# Reshaping an antibody against BhsA, swap by swap

Our target is BhsA, a small multiple stress resistance protein from Enterobacteriaceae. The site spans an acidic helix, the strands beside it and nearby loops.

The target sequence: MHTWLRFGEIEGISQSFAAVEVQSTPEGQQKVGTISANAGTNLGSLEEQLAQKADEMGAKSFRITSVTGPNTLHGTAVIYK

The starting antibody Fv: VH: QVQLVQSGAEVKKPGSSVKVSCKASGGSISNYYISWVRQAPGQGLEWMGWIYPSVRYTNYAQKFQGRVIITADESSNTAYMELNSLKSEDTAVYYCAKILRTRVPGHPVDYPSGFDIWGQGTMVTVSS VL: DIVLTQTPLSLPVSLGDQASISCRSSQSLVDSNGITYLHWYLQKPGQSPKLLIYKVSNRFSGVPDRFSGSGSGTDFTLKISRVEAEDLGVYFCSQDVHNLPGTFGAGTKLELK

Predicted starting complex, target first:
Amino acid sequence: MHTWLRFGEIEGISQSFAAVEVQSTPEGQQKVGTISANAGTNLGSLEEQLAQKADEMGAKSFRITSVTGPNTLHGTAVIYK
Amino acid sequence: QVQLVQSGAEVKKPGSSVKVSCKASGGSISNYYISWVRQAPGQGLEWMGWIYPSVRYTNYAQKFQGRVIITADESSNTAYMELNSLKSEDTAVYYCAKILRTRVPGHPVDYPSGFDIWGQGTMVTVSS
Amino acid sequence: DIVLTQTPLSLPVSLGDQASISCRSSQSLVDSNGITYLHWYLQKPGQSPKLLIYKVSNRFSGVPDRFSGSGSGTDFTLKISRVEAEDLGVYFCSQDVHNLPGTFGAGTKLELK
Repeated sequence: MHTWLRFGEIEGISQSFAAVEVQSTPEGQQKVGTISANAGTNLGSLEEQLAQKADEMGAKSFRITSVTGPNTLHGTAVIYK
Repeated sequence: QVQLVQSGAEVKKPGSSVKVSCKASGGSISNYYISWVRQAPGQGLEWMGWIYPSVRYTNYAQKFQGRVIITADESSNTAYMELNSLKSEDTAVYYCAKILRTRVPGHPVDYPSGFDIWGQGTMVTVSS
Repeated sequence: DIVLTQTPLSLPVSLGDQASISCRSSQSLVDSNGITYLHWYLQKPGQSPKLLIYKVSNRFSGVPDRFSGSGSGTDFTLKISRVEAEDLGVYFCSQDVHNLPGTFGAGTKLELK
């Protein structure tokens, strides 16, 4: 417990209640929809927006399928349960 | 463990092009953001651009826009950087590097956190 | 472009000294998500750069605890509490706050007196 907190890190332990980004279709999960989001210039912020939308829809994960930018990022993702 | 192995040194004439390869092993290149960085002899580091191969999204530094093409071939697990219209000031070591992504507690995604794995570098010399 | 200014450009030390390297940014490196995108690398002669510190103060895997990073906004510091021979080389700061190709500082050469 204490060693984890010292690294300021929960590295290797994902938050099980938040939708996580994946780079390929996850095993044991089913596609349940698609989402999109806009962000400024930061890809991490776009990924946050997509994660929030995936989470609102009860998804376990999302996979980005397109990105356009660079000044106003727009992304699309498939969501899975 | 992920490794990045680059193609060998090249000697080029001004006005020509060079294409450097960066082969990944120990993981799929589709899972990485791959960046290209160069270093002229005795000089600092200069970020050229990057690719997210999963969606073929690329982003280039303004200085190189129009001269650089970064691509990836998922079937060969290899990224490429092509630099056109070479000049003598393009003489440098060219590196490919994997962008590290780390989780920040309380945030839903992993964030760019520098370059954790670097290729060995490819010397490109431009001389007449 | 965001300019990173490192001081000093050359830092002569004796082994066992504390060393301190500054990186100052022309713009804030904090994104709207509250995260600061400032990183530190060490490059030894003939080698590729190695990541030391990411996001201001996080030590990368395998980096000794004598290395520490601090700072906020535009002003950042890398400290080495007791310099060892393996620490000699050129230190670079870098930023990627806007998820565009980022920039690097010019480097600080840590070398023996």

Structures and outcomes here are computed rather than measured, so every verdict on binding is a prediction from a modelled interface. Numbering runs sequentially along each chain. Antibody residues are marked VH or VL, and unmarked residues belong to BhsA.

## 1. VL His98Asn

We begin in the third VL loop, where the histidine rests against Thr41 and hydrogen-bonds to it. Predicted affinity decreases, and the start remains the running best. The variant cannot be placed reliably, so a disturbed Thr41 contact in this setting is only a guess.

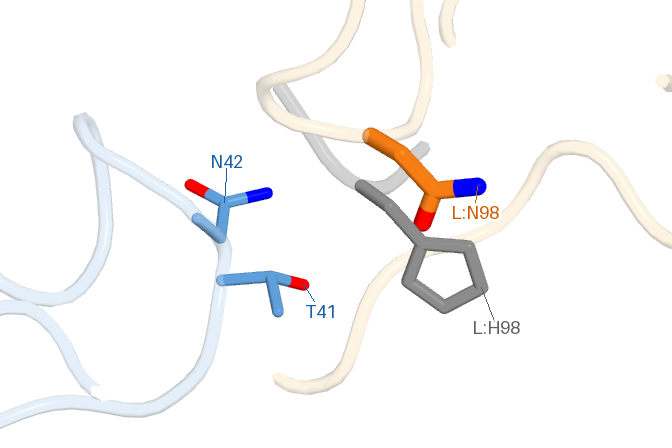
VL His98Asn beside Thr41 and Asn42, with the old side chain gray, the new one orange and target residues blue. Only one of the repeated predictions is pictured each time, with dashes for its possible hydrogen bonds; the discussion ignores those that don't recur across predictions.

## 2. VH Tyr57Phe + VH Pro105Ser + VL Val97Thr

The tyrosine lies against Val67 and Thr68, the proline has no steady contact, and the valine's backbone bonds to Asn42. Predicted binding is about the same, so we keep the start.

The phenylalanine also reaches Leu73, and the threonine retains the backbone bond. But the pose shifts and some packing against Asn42, Gly44 and Glu48 disappears, so gains and losses may cancel.

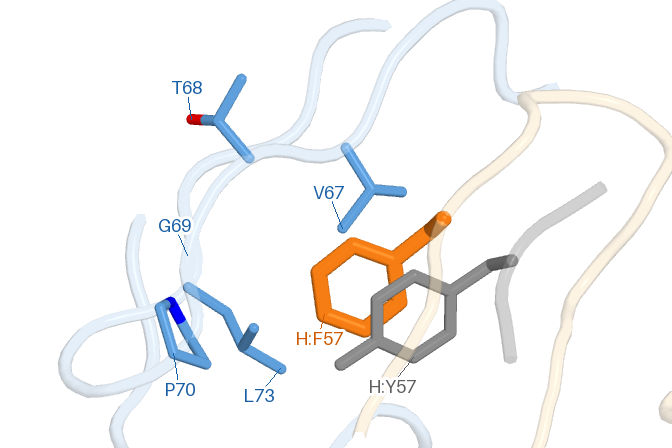
VH Tyr57Phe with Val67, Thr68, Pro70 and Leu73.

## 3. VH Ser30Gly

This serine only grazes Gln23. Removing its side chain is expected to make little difference, and the swap is dropped. There is no dependable pose to inspect, but such a marginal contact probably contributes little.

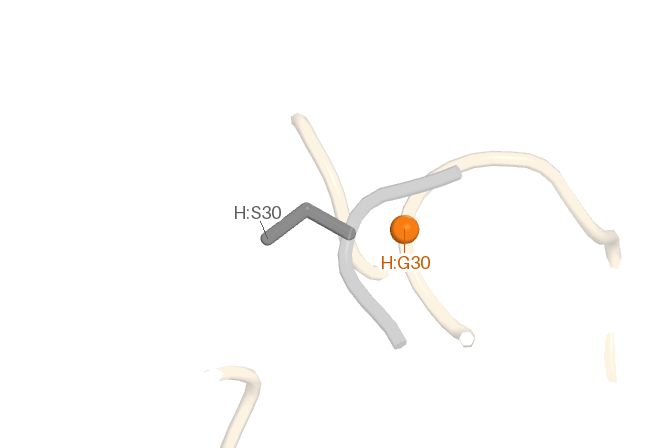
VH Ser30Gly, with no target residue close enough to draw.

## 4. VH Ser30Glu + VH Arg101Pro + VL Ser32Asn

The serines brush Gln23 and Ser45 respectively, while the arginine forms salt bridges with Glu21 and Glu47. This variant is a poorer predicted binder than the start and is discarded.

Its pose is uncertain. Proline is the natural suspect, since it removes a complementary charge and constrains the backbone, but we cannot separate the swaps.

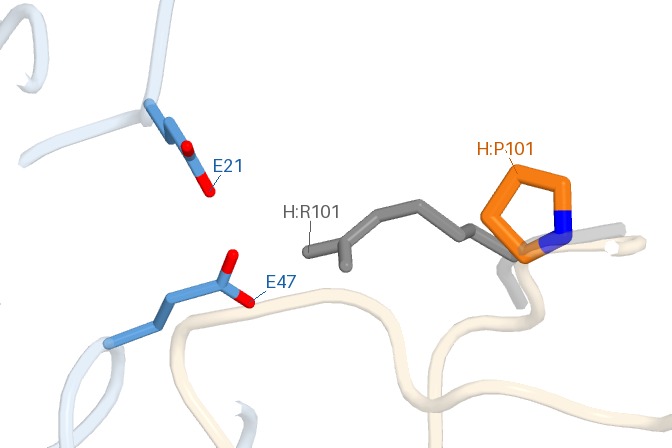
VH Arg101Pro with Glu21 and Glu47.

## 5. VH Tyr52Trp + VH Pro108Arg + VL Leu100Gln

The tyrosine hydrogen-bonds to Gln23, the proline sits against Glu48 and Ala51 on the helix, and the leucine touches Pro70. The modelled interaction gets stronger, and this becomes the running best.

The tryptophan now nestles against Leu43, Ile64 and Val67. The arginine touches Ala18 and Ala51 and forms a salt bridge with Asp55, while the glutamine stays on Pro70. Nonpolar burial and charge pairing plausibly outweigh the losses, which include the bridge from VH Arg101 to Glu21, though no single swap can claim the gain.

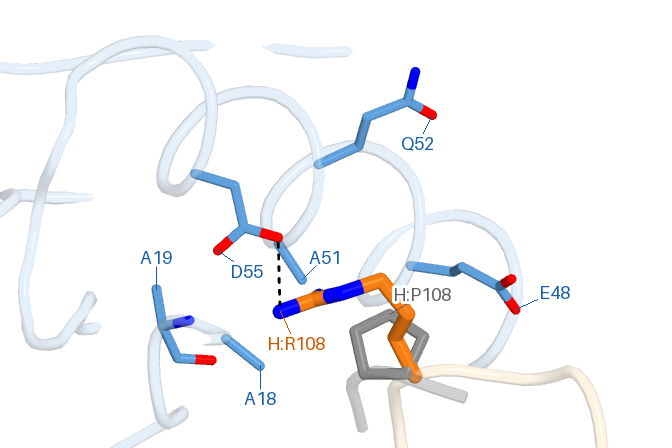
VH Pro108Arg with Ala18, Glu48, Ala51 and Asp55.

## 6. VH Arg101Leu + VH Arg108Ser + VH Tyr111Asp

All three face the helix: the arginines pair with Glu47 and Asp55, and the tyrosine bonds to Glu48. The variant is predicted to bind worse, so variant 5 stays.

No trustworthy pose emerges. Still, removing positive charges and adding a negative one seems a poor match for an acidic surface.

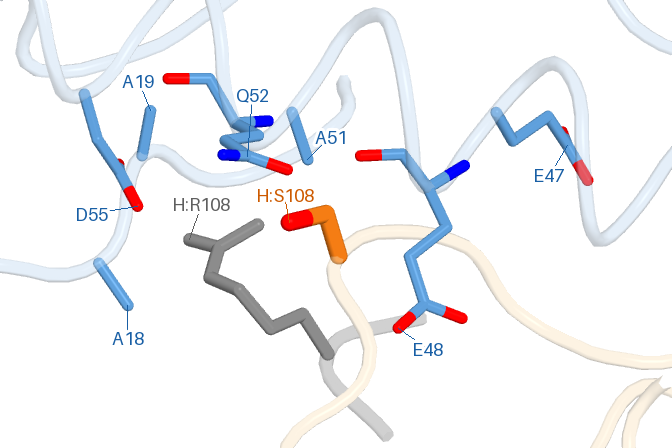
VH Arg108Ser laid onto the earlier design's pose, with Ala18, Glu48, Ala51 and Asp55.

## 7. VL His98Asn + VL Pro101Trp

The histidine still bonds to Thr41, and the proline has no lasting contact. Predicted affinity increases, and both swaps join the running best.

The asparagine only skims Thr41, Asn42 and Leu43, and the tryptophan finds no steady partner. However, VL Gln100 gains a bond to the Thr41 backbone as other bonds are lost. The loop may be settling differently. Since the asparagine alone was unfavorable in variant 1, its effect seems to depend on the tryptophan or the swaps from variant 5.

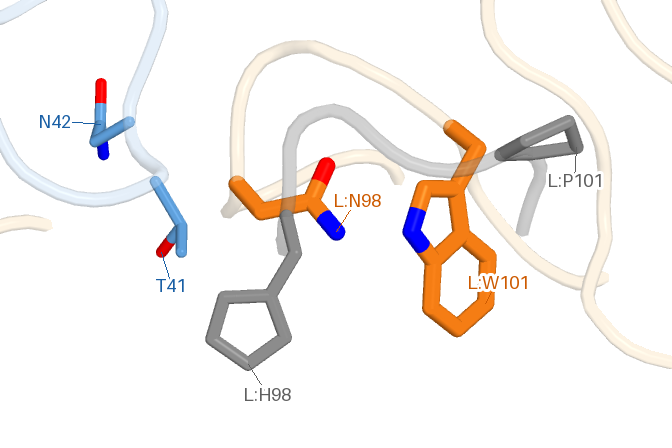
VL His98Asn + VL Pro101Trp with Thr41 and Asn42.

## 8. VH Val109Ile + VL Val97Ile + VL Asn99Ile

The VH valine leans on Glu47 and Glu48, the VL valine grazes Asn42, and the asparagine touches Gly44. Predicted affinity holds level, and we stay with variant 7.

VH Ile109 additionally reaches Glu21, Gly44 and Phe62, VL Ile97 bonds to Asn42 through its backbone, and VL Ile99 meets Leu43. Meanwhile VH Trp50 loses Leu43, suggesting that packing is largely redistributed.

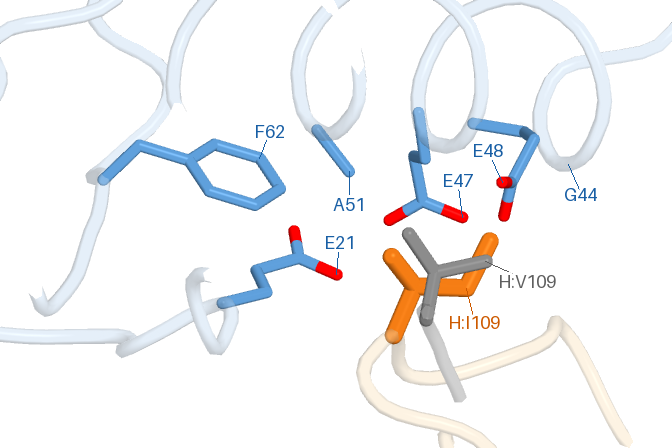
VH Val109Ile with Glu21, Gly44, Glu47, Glu48 and Phe62.

## 9. VH Asn59Arg + VL Asn98Ile

Both asparagines make glancing contacts, the first with Pro70 and the second with Thr41 through Leu43. Together the swaps are expected to hurt, and neither is kept.

The new side chains settle against Pro70 and Thr41, but VL Gln100 loses its bond to Thr41 and VH Arg108 leaves Ala51. Added bulk may displace useful neighbors.

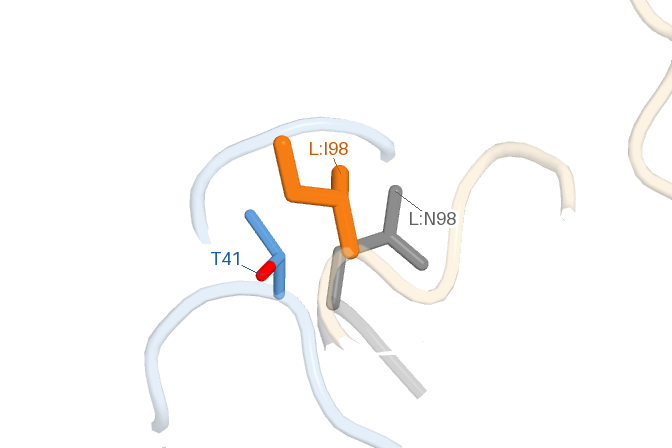
VL Asn98Ile with Thr41, the old binder laid onto the new pose.

## 10. VH Val109Thr

We return to the valine against Glu47 and Glu48. The modelled interaction gets weaker, leaving variant 7 in place.

Threonine keeps both contacts, and VH Tyr33 even regains a bond to Glu47, so the contacts do not explain this. Because the two side chains are similar in shape, the cost may lie in burying a hydroxyl.

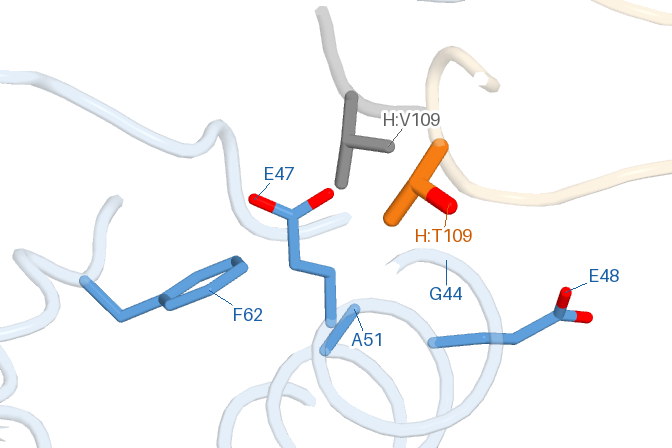
VH Val109Thr with Gly44, Glu47, Glu48, Ala51 and Phe62.

## 11. VL Gly102Phe

This glycine in the third VL loop makes no steady contact with BhsA. The variant is a better predicted binder and becomes the running best.

The phenylalanine has no steady target partner either. Elsewhere, VH Asn59 meets Pro70, VH Arg103 bonds to the Glu21 backbone, and VH Arg108 reaches Val20. The effect looks indirect, perhaps through a stiffer loop or an altered fit between VH and VL.

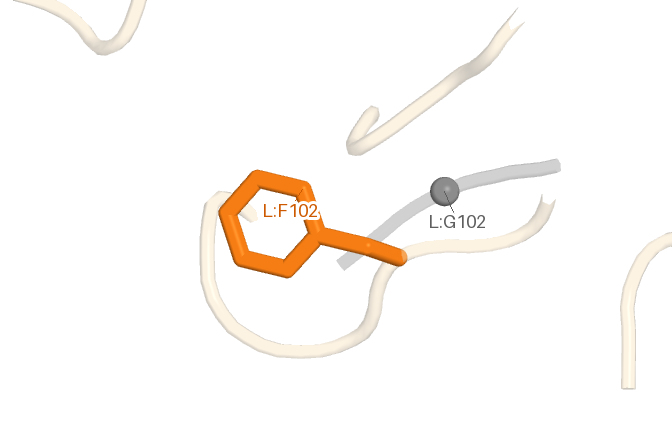
VL Gly102Phe, with no target residue near enough to show.

## 12. VH Leu100Phe + VH Asp110Asn + VL Asn99Gln

The leucine has no regular contact. The aspartate's backbone bonds to Glu21, with their negative charges close together, and the asparagine bonds to the Gly44 backbone. Predicted binding is essentially unchanged, so variant 11 stands.

The glutamine keeps the Gly44 bond and adds one to Asn42. VH Asn110 only brushes Glu21 and Glu47, and the phenylalanine finds no partner. A gain on VL may offset a loss on VH.

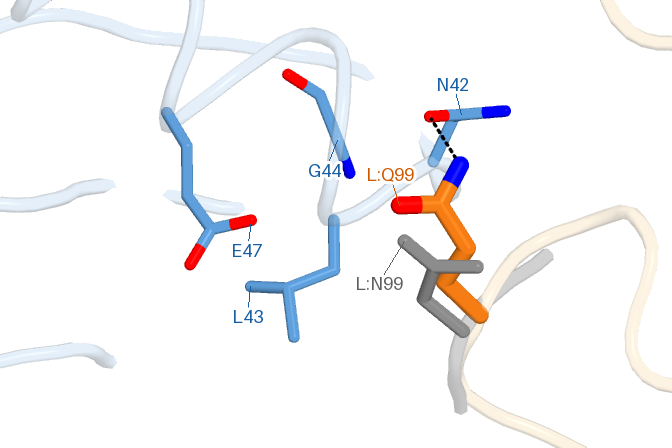
VL Asn99Gln with Asn42, Leu43, Gly44 and Glu47.

## 13. VH Asp110Asn + VL Asn99Gln

Now only the residues bonded to Glu21 and Gly44 change. Again predicted affinity matches the running best, which we keep.

The glutamine bonds to Asn42 and Gly44 as before, and this time VH Asn110 bonds to Glu21, though VL Asn98 loses Thr41's hydrogen bond. The omitted phenylalanine apparently matters little.

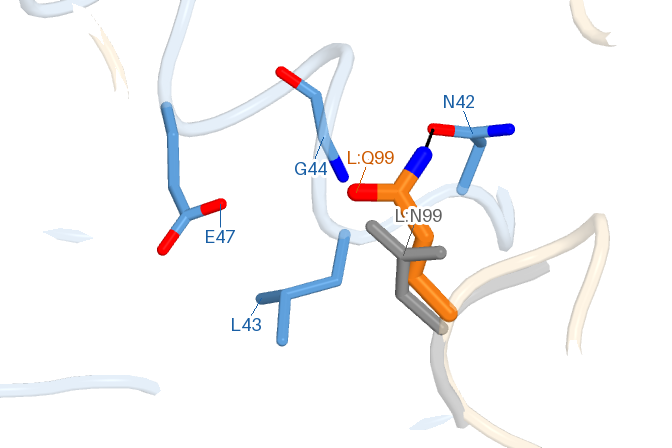
VL Asn99Gln beside Asn42, Leu43, Gly44 and Glu47.

## 14. VH Asp110Asn

Here we neutralize the aspartate beside Glu21 and nothing else. The variant is predicted to bind worse and is set aside.

The asparagine merely skims Glu47, and despite some new contacts, VH loses others with Gln23, Pro70 and Leu73. Aspartate may help position its loop, outweighing any repulsion. Comparison with variant 13 suggests that VL Asn99Gln compensates for its removal.

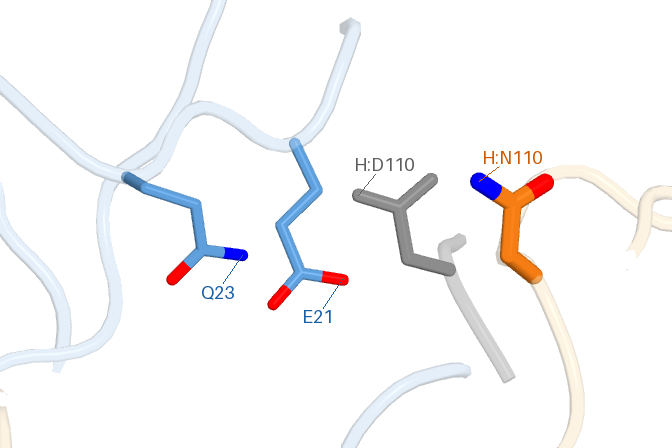
VH Asp110Asn with Glu21 and Gln23.

## 15. VH Leu100Phe + VH Asp110Asn

This pair changes the noncontacting leucine and the aspartate bonded to Glu21. Predicted affinity decreases relative to variant 11.

Neither new residue holds a target contact, and the contacts gained in variant 11 disappear. That fits a structural role for the aspartate, which the phenylalanine does not replace.

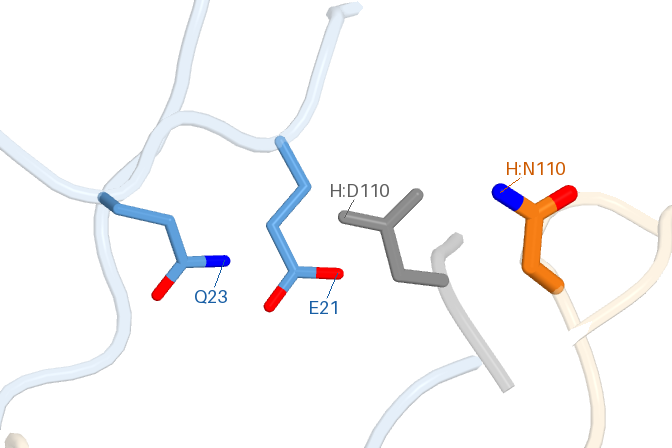
VH Asp110Asn beside Glu21 and Gln23.

## What BhsA wants from a binder

The overall best is variant 11, a far better predicted binder than the start. It carries VH Tyr52Trp + VH Pro108Arg + VL His98Asn + VL Leu100Gln + VL Pro101Trp + VL Gly102Phe.

Its sequence: VH: QVQLVQSGAEVKKPGSSVKVSCKASGGSISNYYISWVRQAPGQGLEWMGWIWPSVRYTNYAQKFQGRVIITADESSNTAYMELNSLKSEDTAVYYCAKILRTRVPGHRVDYPSGFDIWGQGTMVTVSS VL: DIVLTQTPLSLPVSLGDQASISCRSSQSLVDSNGITYLHWYLQKPGQSPKLLIYKVSNRFSGVPDRFSGSGSGTDFTLKISRVEAEDLGVYFCSQDVNNQWFTFGAGTKLELK

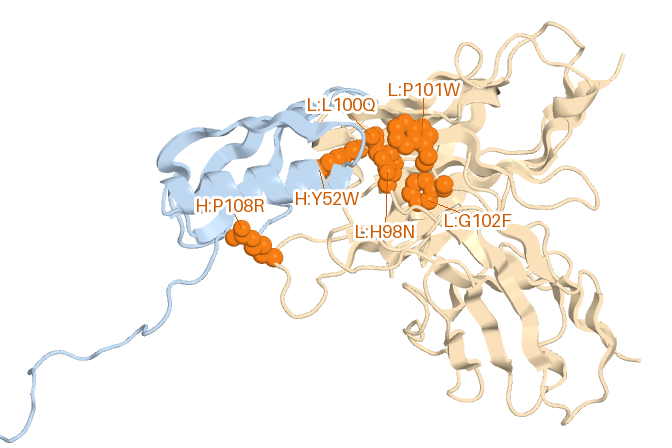
The final complex, with BhsA pale blue, the antibody pale orange and side chains that differ from the start as orange spheres.

The predictions favor positive charge facing the acidic residues, with VH Arg101 at Glu21 and Glu47 and VH Arg108 at Asp55. Beside them, they favor a nonpolar side chain at VH 109 and the bond from VH Tyr111 to Glu48. Aromatics at VH 50, 52 and 57 cover the patch around Leu43, Ile64, Val67 and Leu73.

On VL, the favored design places amides at 98 to 100, hydrogen-bonding along Thr41 to Gly44. Bulky residues follow: VL Trp101, which touches Thr41 and Pro70 in the final model, and VL Phe102, which seems to act indirectly. Many of these preferences rest on grouped swaps and remain tentative.

The predictions argue against stripping the arginines, putting threonine at VH 109, or combining arginine at VH 59 with isoleucine at VL 98. They also favor keeping VH Asp110, despite the like charge beside it.